Student: Here are the two sequences. The target is a MarR family winged helix-turn-helix transcriptional regulator from Gammaproteobacteria: MANNPELSLNEFIPYILSVLSNEISQNIASQYEQGFGIDLHQWRVMAILGEHSALSAVEVSHKTAMDKVAVSRAVKKLLAQKLVVREISEFDKRRSILSLSEDGLLIYKQVVPLAKSYETKLLQTFNKTELKQLTKLLQKLKNANDKLIAHTD
The binder is an 80-residue minibinder, and this is its starting form: DDEADRRELLRQFLEAILDLSDRVQEAVPPDDDDAVTLRIVRRRLERIRRAGRFDDRDIRIMAIAFRFLLRLRRQLRRRR

Modelled complex:
Amino acid sequence: MANNPELSLNEFIPYILSVLSNEISQNIASQYEQGFGIDLHQWRVMAILGEHSALSAVEVSHKTAMDKVAVSRAVKKLLAQKLVVREISEFDKRRSILSLSEDGLLIYKQVVPLAKSYETKLLQTFNKTELKQLTKLLQKLKNANDKLIAHTD
Amino acid sequence: DDEADRRELLRQFLEAILDLSDRVQEAVPPDDDDAVTLRIVRRRLERIRRAGRFDDRDIRIMAIAFRFLLRLRRQLRRRR
Repeated sequence: MANNPELSLNEFIPYILSVLSNEISQNIASQYEQGFGIDLHQWRVMAILGEHSALSAVEVSHKTAMDKVAVSRAVKKLLAQKLVVREISEFDKRRSILSLSEDGLLIYKQVVPLAKSYETKLLQTFNKTELKQLTKLLQKLKNANDKLIAHTD
Repeated sequence: DDEADRRELLRQFLEAILDLSDRVQEAVPPDDDDAVTLRIVRRRLERIRRAGRFDDRDIRIMAIAFRFLLRLRRQLRRRR
């Protein structure tokens, strides 16, 4: 009954990664959305700000790999909830800097262990060697993609 | 009135959370990552107590603090 497909998605690495990442992200989000009142996009912004302290919206967009509209919407919600603060840069008054508020930091510190606990359960069937290889191969794939982007222009 | 009653119940809950935080603080090692978080939580709870407004943000933080303290207490009991 099947047409003769030119692409088998279950063997296409980009599709496999996309689906897996989305499923894992949604499963982690189920641990914090109701209890903390933040969605997946808001958490991604908070996670980057928790790691890097203070960033512009452009830097957040780059580090989260979210498009600018999604970042803007998430930041707007976070500002309204007072989980993020925006300050004008001392060095460039046209550049605003985002950081976690005290309340945002508290939420960040509570969600991090939930995400890590899920990761631990997810990886419990891997041994130490397998985890090192997984990390190495994912980094190798990222580097290969980065090289292709640099050469296609 | 209903608003005053609500604030008094929230104040009583806040005092219970602060009491729990005192018990937990006694058991937390000073170099634990949770000790830093506990200090931040306690400072924020004291501000809520001082202001006495109990707006939606305050209530949200109280709920988060309570869950954190219960989790931390459970972890400390397991360490024995």
Where on the target does it sit?

Tutor: Mostly on helical residues: Phe36, Gln81, Glu102, Asp103, Leu105, Leu106, Ile107, Lys109, Gln110 and Pro113, plus Lys82 and Leu83 in loops. So a greasy strip centred on Leu106 lies beside two acids, Glu102 and Asp103. The binder faces it with helix 2, roughly residues 37 to 47, and helix 3, roughly 57 to 71. The structures are computed models, and so is every verdict on binding; nothing here is a measurement.

Student: The first variant makes two changes in the middle of binder helix 3: Ile61Phe and Ile64Leu. How does it do?

Tutor: It ranks far better than the start and becomes the template. Ile61 touches the target's Asp103 and Leu106; Phe61 also covers Glu102. Ile64 sits on Phe36 and Ile107, while Leu64 adds Asp103 and Leu106 and a backbone hydrogen bond to Gln110. Broader greasy contact probably helps, but the pair can't be split. Nearby, binder Asp34, Arg44 and Arg57 gain salt bridges to Lys109, Glu102 and Asp103.

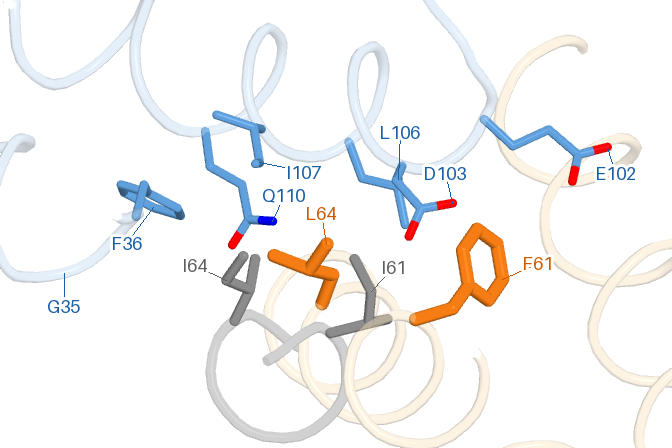
Close-up of Ile61Phe and Ile64Leu, with old side chains in gray, new ones in orange and target residues, including Phe36, Asp103 and Leu106, in blue. Only one of the repeated predictions is pictured each time, with dashes for its possible hydrogen bonds; the text goes by what most predictions agree on, which may be fewer bonds.

Student: Next is Arg60Pro, also in helix 3. What does proline do there?

Tutor: It is predicted to be strongly harmful, so the template stays. Arg60's side chain hydrogen-bonds to the backbone of the target's Gln81 and forms a salt bridge with Asp103. Pro60 holds nothing steadily, and Arg44 and Arg57 lose their salt bridges too. Proline has no charge and fits poorly inside a helix, which likely accounts for both effects.

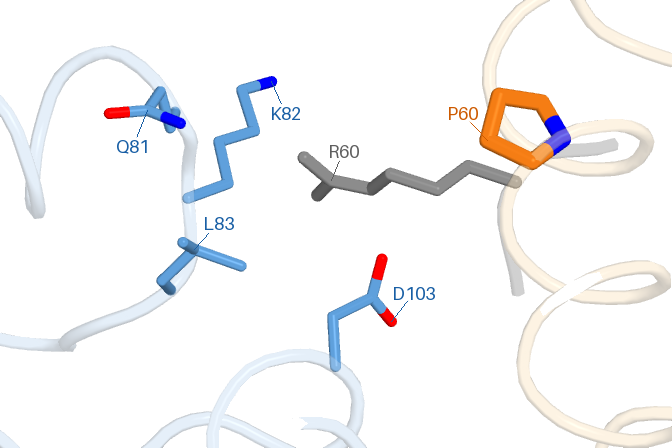
Close-up of Arg60Pro beside target residues Gln81, Lys82, Leu83 and Asp103.

Student: Arg57Lys keeps the positive charge at the start of the helix 3 contact. Is that enough?

Tutor: Not quite: predicted affinity falls, and the change is dropped. Arg57 lies along the target's Lys82 and pairs with Asp103. Lys57 still lies on Lys82 but loses the salt bridge. Arginine's larger charged group may simply be better at holding Asp103 here.

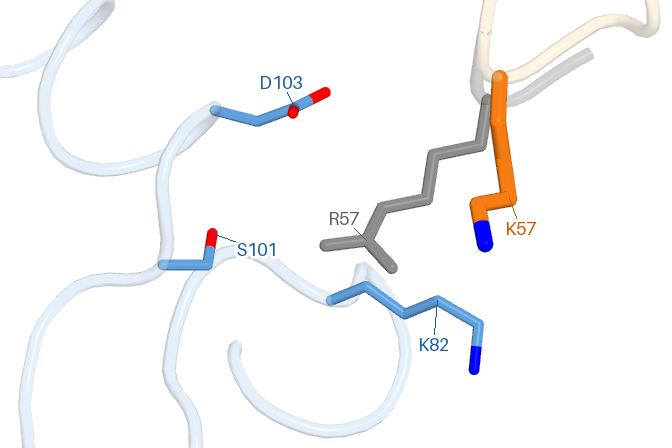
Close-up of Arg57Lys near target residues Lys82, Ser101 and Asp103.

Student: Now the same kind of swap near the far end of helix 3, Arg71Lys.

Tutor: Predicted binding is about unchanged, so the template stays as it is. Arg71 rests on the target's Gln110, whereas Lys71 rests on Pro113 and binder Phe68 picks up Gln110. One loose edge contact seems to replace another.

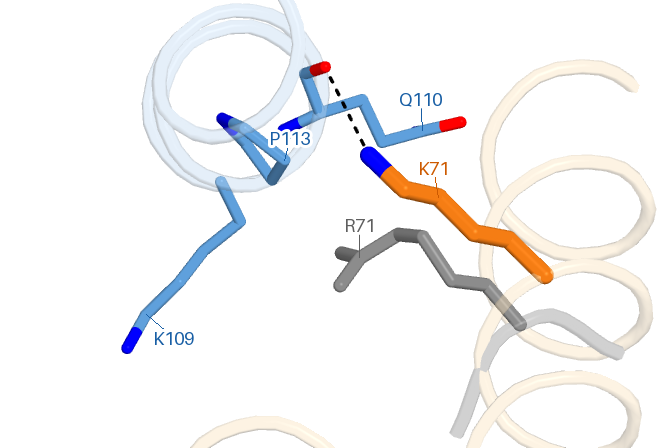
Close-up of Arg71Lys near target residues Lys109, Gln110 and Pro113.

Student: The next variant pairs Asp33Asn, at the start of helix 2, with Phe61Val in helix 3.

Tutor: Together they are expected to hurt badly, and neither is kept. Asp33 only grazes the target's Lys109, and Asn33 has no steady contact. Phe61 covers Glu102, Asp103 and Leu106; Val61 just brushes the last two. The salt bridges from Asp34 and Arg44 also go. Valine's small size is a plausible cause, though this variant can't separate the two changes.

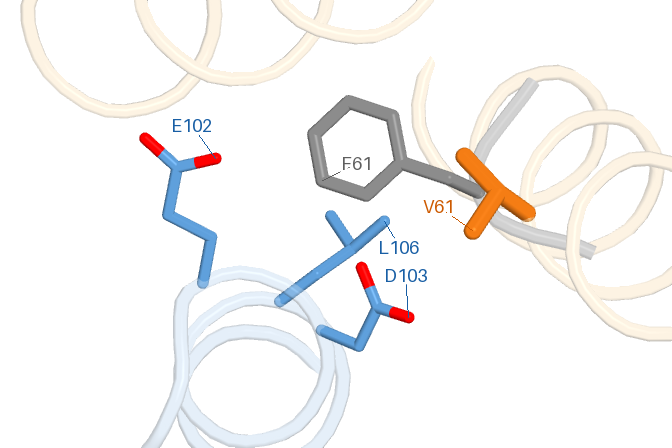
Close-up of Phe61Val against target residues Glu102, Asp103 and Leu106.

Student: Back to position 71, this time with no charge at all: Arg71Val.

Tutor: This one is predicted to be harmless, ranking level with the template, which is kept. Val71 has no steady contact, but binder Arg67 moves onto the target's Gln110 in its place. With lysine and valine both tolerated, this position appears to carry little of the binding.

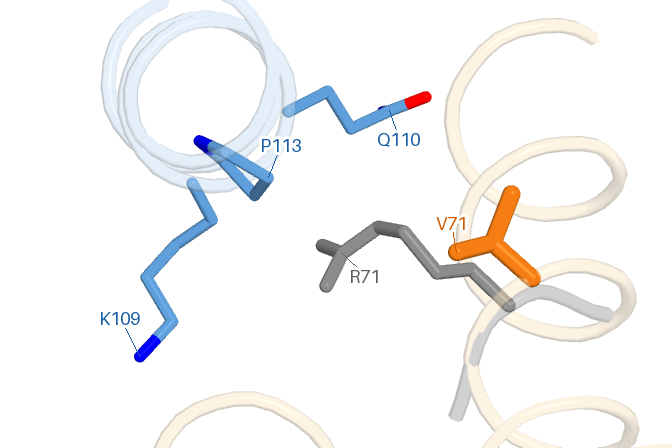
Close-up of Arg71Val near target residues Lys109, Gln110 and Pro113.

Student: What about Leu64Val, which trims one of the greasy residues in mid-helix 3?

Tutor: It ranks far worse, and Leu64 stays. Val64 keeps the target's Phe36, Leu106 and Ile107, and even the backbone hydrogen bond to Gln110, but loses Asp103. Salt bridges from Asp34 and Arg44 disappear as well. The shorter side chain probably fills the site less well.

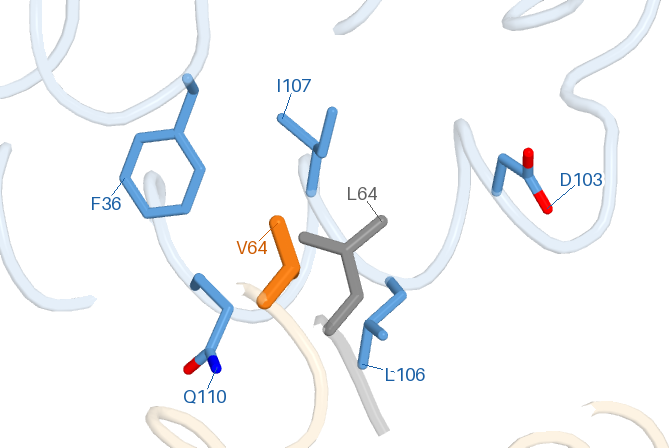
Close-up of Leu64Val among target residues Phe36, Asp103, Leu106, Ile107 and Gln110.

Student: One turn further along helix 3, Phe68Asn swaps an aromatic ring for a small amide.

Tutor: Predicted binding is sharply reduced, so Phe68 remains. It sits on the target's Leu106. The model can't place the asparagine variant reliably, so there are no new contacts to read. A small polar group is a likely mismatch for leucine.

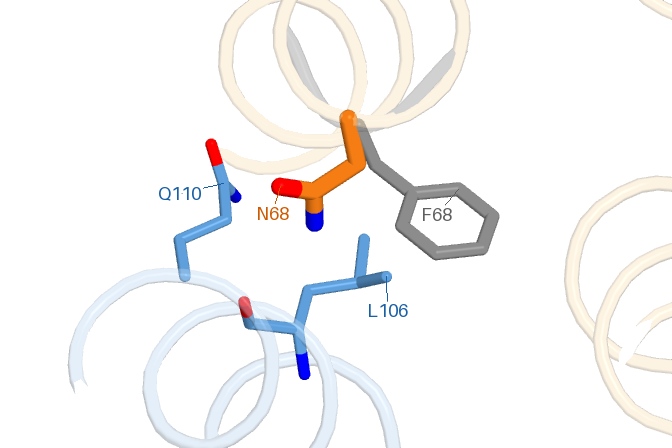
Close-up of Phe68Asn, laid onto the earlier design's pose, near target residues Leu106 and Gln110.

Student: And Phe68Tyr, which keeps the ring and adds a hydroxyl?

Tutor: That ranks better and is carried into the template. Phe68 touches only Leu106 on the target; Tyr68 touches Leu106, Lys109 and Gln110, with a backbone hydrogen bond to Gln110. A ring with a polar end plausibly suits a spot where leucine meets polar neighbours.

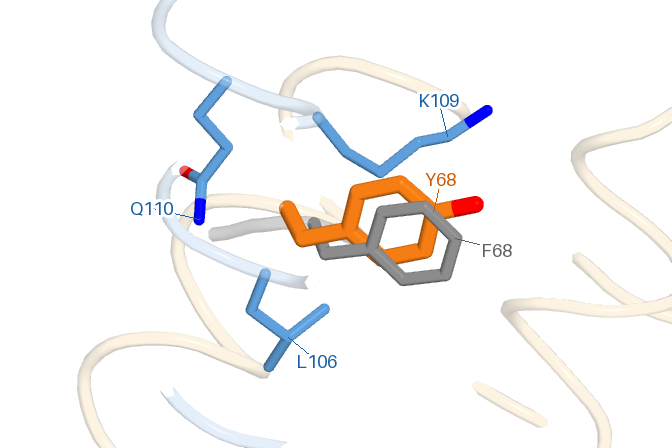
Close-up of Phe68Tyr with target residues Leu106, Lys109 and Gln110.

Student: Now two helix 3 arginines change at once: Arg60Phe and Arg67Ala.

Tutor: The pair is predicted to be very harmful and is discarded. Arg60's side chain hydrogen-bonds to the backbone of the target's Gln81, and Arg67's to that of Gly35, while also covering Phe36. Phe60 only grazes Asp103 and Ile107, and Ala67 grazes Gln110. Neither new side chain can replace those polar bonds, but the blame can't be divided from this variant.

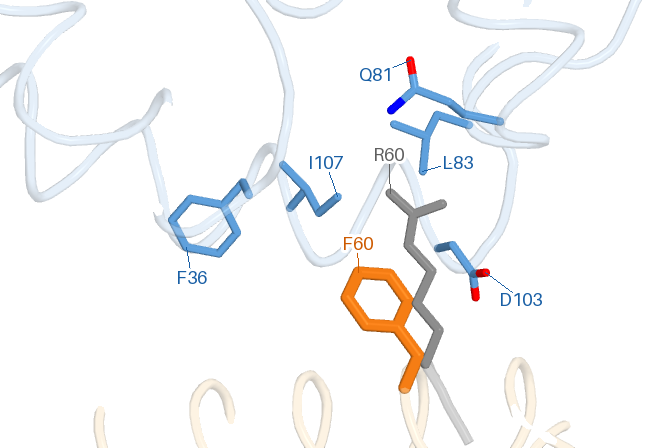
Close-up of Arg60Phe near target residues Phe36, Gln81, Leu83, Asp103 and Ile107.

Student: Over on helix 2, Ile40His trades a greasy side chain for a polar ring.

Tutor: Predicted affinity falls a long way, and Ile40 is retained. It rests against the target's Glu102, while His40 finds no steady contact. Histidine's greater polarity may suit this packed position poorly, though one lost contact hardly explains so large a drop.

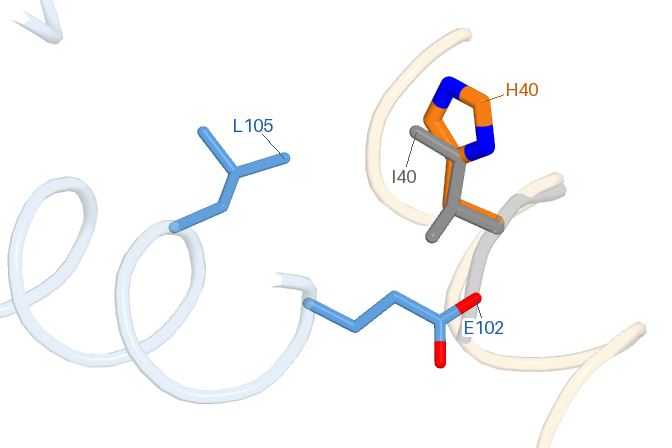
Close-up of Ile40His near target residues Glu102 and Leu105.

Student: The next variant takes away two positive charges in helix 3: Arg57Tyr with Arg60Ile.

Tutor: It ranks far worse, so both arginines stay. Between them they reach the target's Lys82, Asp103 and the backbone of Gln81. The variant has no trustworthy pose, so its own contacts say nothing. Losing two charges beside an acidic patch is a reasonable suspect, without showing which loss matters more.

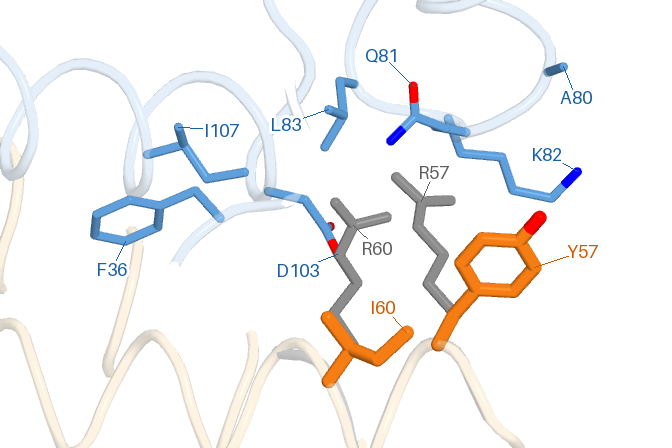
Close-up of Arg57Tyr and Arg60Ile, laid onto the earlier design's pose, near target residues including Gln81, Lys82 and Asp103.

Student: Arg60Ala changes that position alone. What does it show?

Tutor: It is expected to hurt badly by itself, and the template holds. Ala60 has no steady contact, so the side-chain hydrogen bond to the backbone of the target's Gln81 is gone. Alanine has neither the length nor the charge to replace it. Here the loss belongs to position 60 alone.

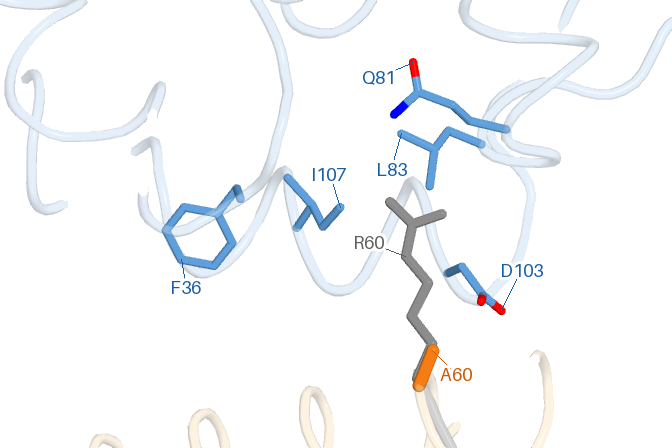
Close-up of Arg60Ala near target residues Phe36, Gln81, Leu83, Asp103 and Ile107.

Student: Asp34Asn, at the start of helix 2, removes a negative charge facing the target's Lys109.

Tutor: Predicted binding is essentially unchanged, and the template keeps Asp34. The aspartate forms a salt bridge with Lys109; Asn34 merely grazes it. That salt bridge seems to contribute little.

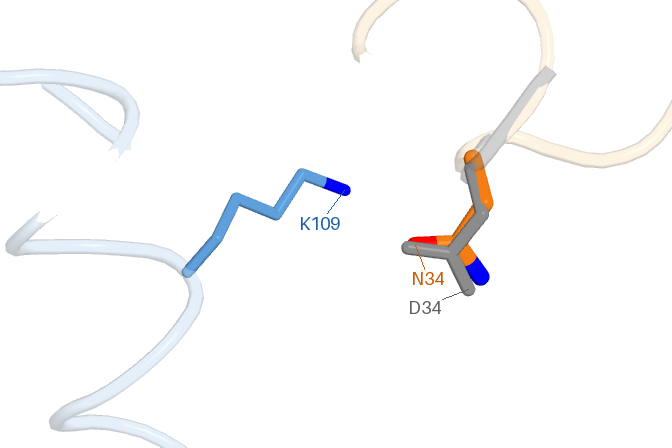
Close-up of Asp34Asn near target residue Lys109.

Student: Arg67Gly strips the whole side chain from position 67 in helix 3.

Tutor: It ranks better, and Gly67 joins the template. The contacts don't explain why: Arg67's hydrogen bond to the backbone of the target's Gly35 and its cover over Phe36 are lost, and Gly67 only grazes Gln110. Evidently those contacts weren't essential in the model.

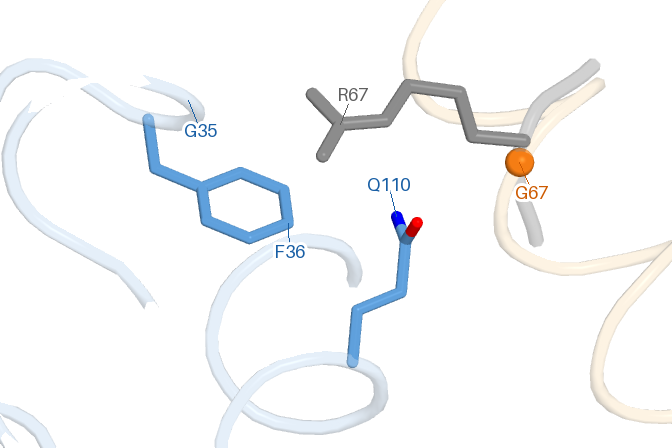
Close-up of Arg67Gly near target residues Gly35, Phe36 and Gln110.

Student: Then Asp34Tyr comes together with Phe61Lys.

Tutor: The combination is predicted to be strongly harmful, and the template stands. Asp34 pairs with the target's Lys109, and Phe61 covers Glu102, Asp103 and Leu106. No reliable pose exists for the variant. Lysine could attract the two acids, but it gives up the aromatic surface over Leu106; Tyr34 may also share the blame.

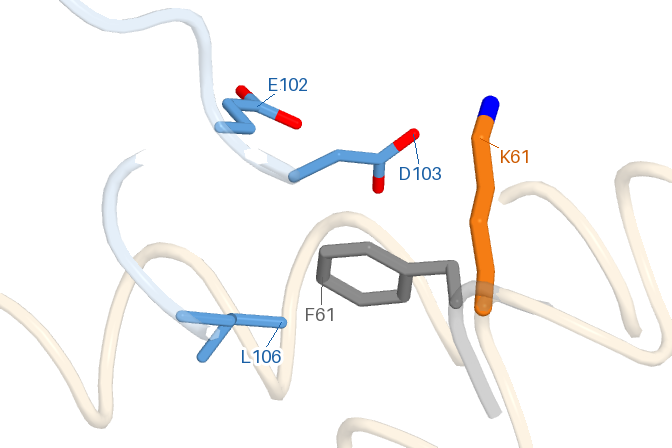
Close-up of Phe61Lys near target residues Glu102, Asp103 and Leu106.

Student: Two greasy contacts in helix 3 change next: Leu64Met and Tyr68Trp.

Tutor: Predicted binding is much reduced, and neither is adopted. Met64 keeps the target's Phe36, Leu106 and Ile107 but loses Asp103; Trp68 keeps Leu106 and Gln110 but loses Lys109. Both backbone hydrogen bonds to Gln110 vanish, as does Arg60's bond to the Gln81 backbone. Similar greasiness evidently doesn't guarantee the same fit, but the two effects stay tangled.

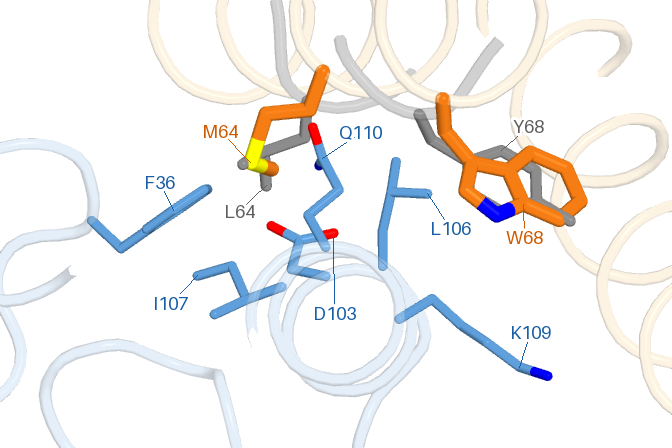
Close-up of Leu64Met and Tyr68Trp among target residues including Phe36, Leu106, Lys109 and Gln110.

Student: Asp33Ser puts a small hydroxyl at the start of helix 2.

Tutor: It is predicted to be harmless but no gain, so Asp33 stays. The aspartate only grazes the target's Lys109, while Ser33 hydrogen-bonds to it. That extra bond makes no visible difference, perhaps because it lies at the edge.

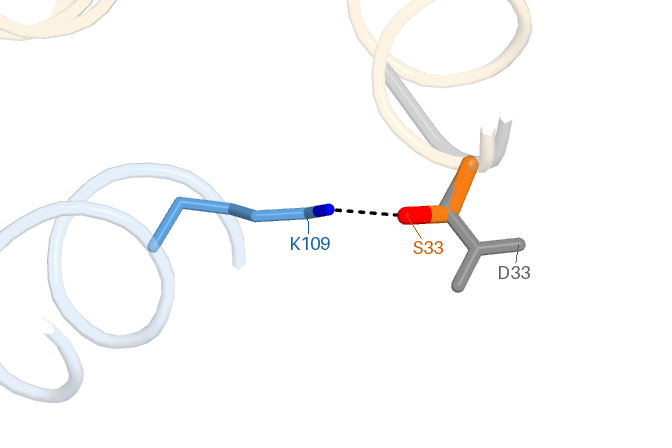
Close-up of Asp33Ser near target residue Lys109.

Student: And Asp34Glu with Phe61Met?

Tutor: This variant ranks far worse, leaving the template intact. Glu34 loses the salt bridge to the target's Lys109, and Met61 keeps only Asp103, giving up Glu102 and Leu106. Arg60 also shifts its hydrogen bond from the backbone of Gln81 to that of Phe36. Methionine lacks an aromatic ring, a likely but unisolated cause.

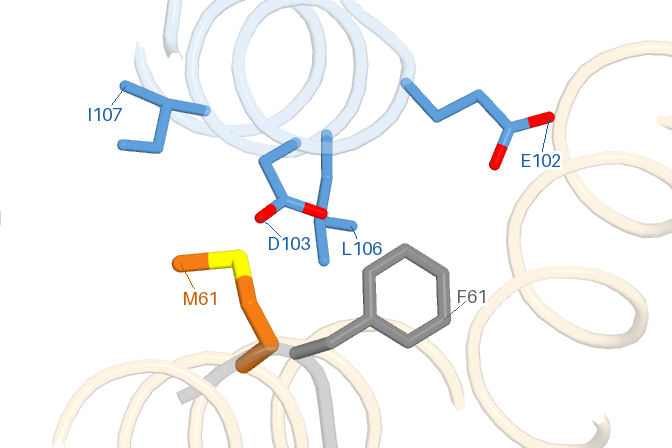
Close-up of Phe61Met near target residues Glu102, Asp103, Leu106 and Ile107.

Student: So which design comes out on top?

Tutor: The template carrying Ile61Phe, Ile64Leu, Arg67Gly and Phe68Tyr, which ranks far better than the start: DDEADRRELLRQFLEAILDLSDRVQEAVPPDDDDAVTLRIVRRRLERIRRAGRFDDRDIRFMALAFGYLLRLRRQLRRRR

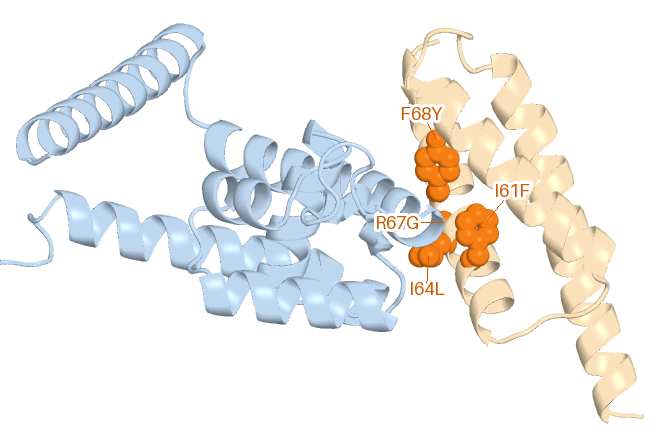
The whole final complex, with the target in pale blue, the binder in pale orange and the side chains that differ from the start as orange spheres.

Student: What does this target want from a binder, then?

Tutor: The predictions favor a helix 3 with a greasy face and arginines beside it. Leucine is the best choice seen at 64: valine alone hurts badly, and methionine fails alongside another change. Position 61 favors phenylalanine over the target's Leu106 and its two acids; valine, lysine and methionine all do badly, though always with a partner change. Position 68 wants a ring, tyrosine above phenylalanine, and asparagine should be avoided; tryptophan is doubtful, having been tried only with Leu64Met.

Student: And the charged positions?

Tutor: Keep arginine at 60, where alanine or proline alone is very costly. Arginine also beats lysine at 57, near the target's Asp103. On helix 2, keep isoleucine at 40 and avoid histidine. The edges are more forgiving: 71 accepts lysine or valine, 33 accepts serine, and 34 accepts asparagine. At 67 glycine is favored over arginine, for reasons the contacts don't reveal.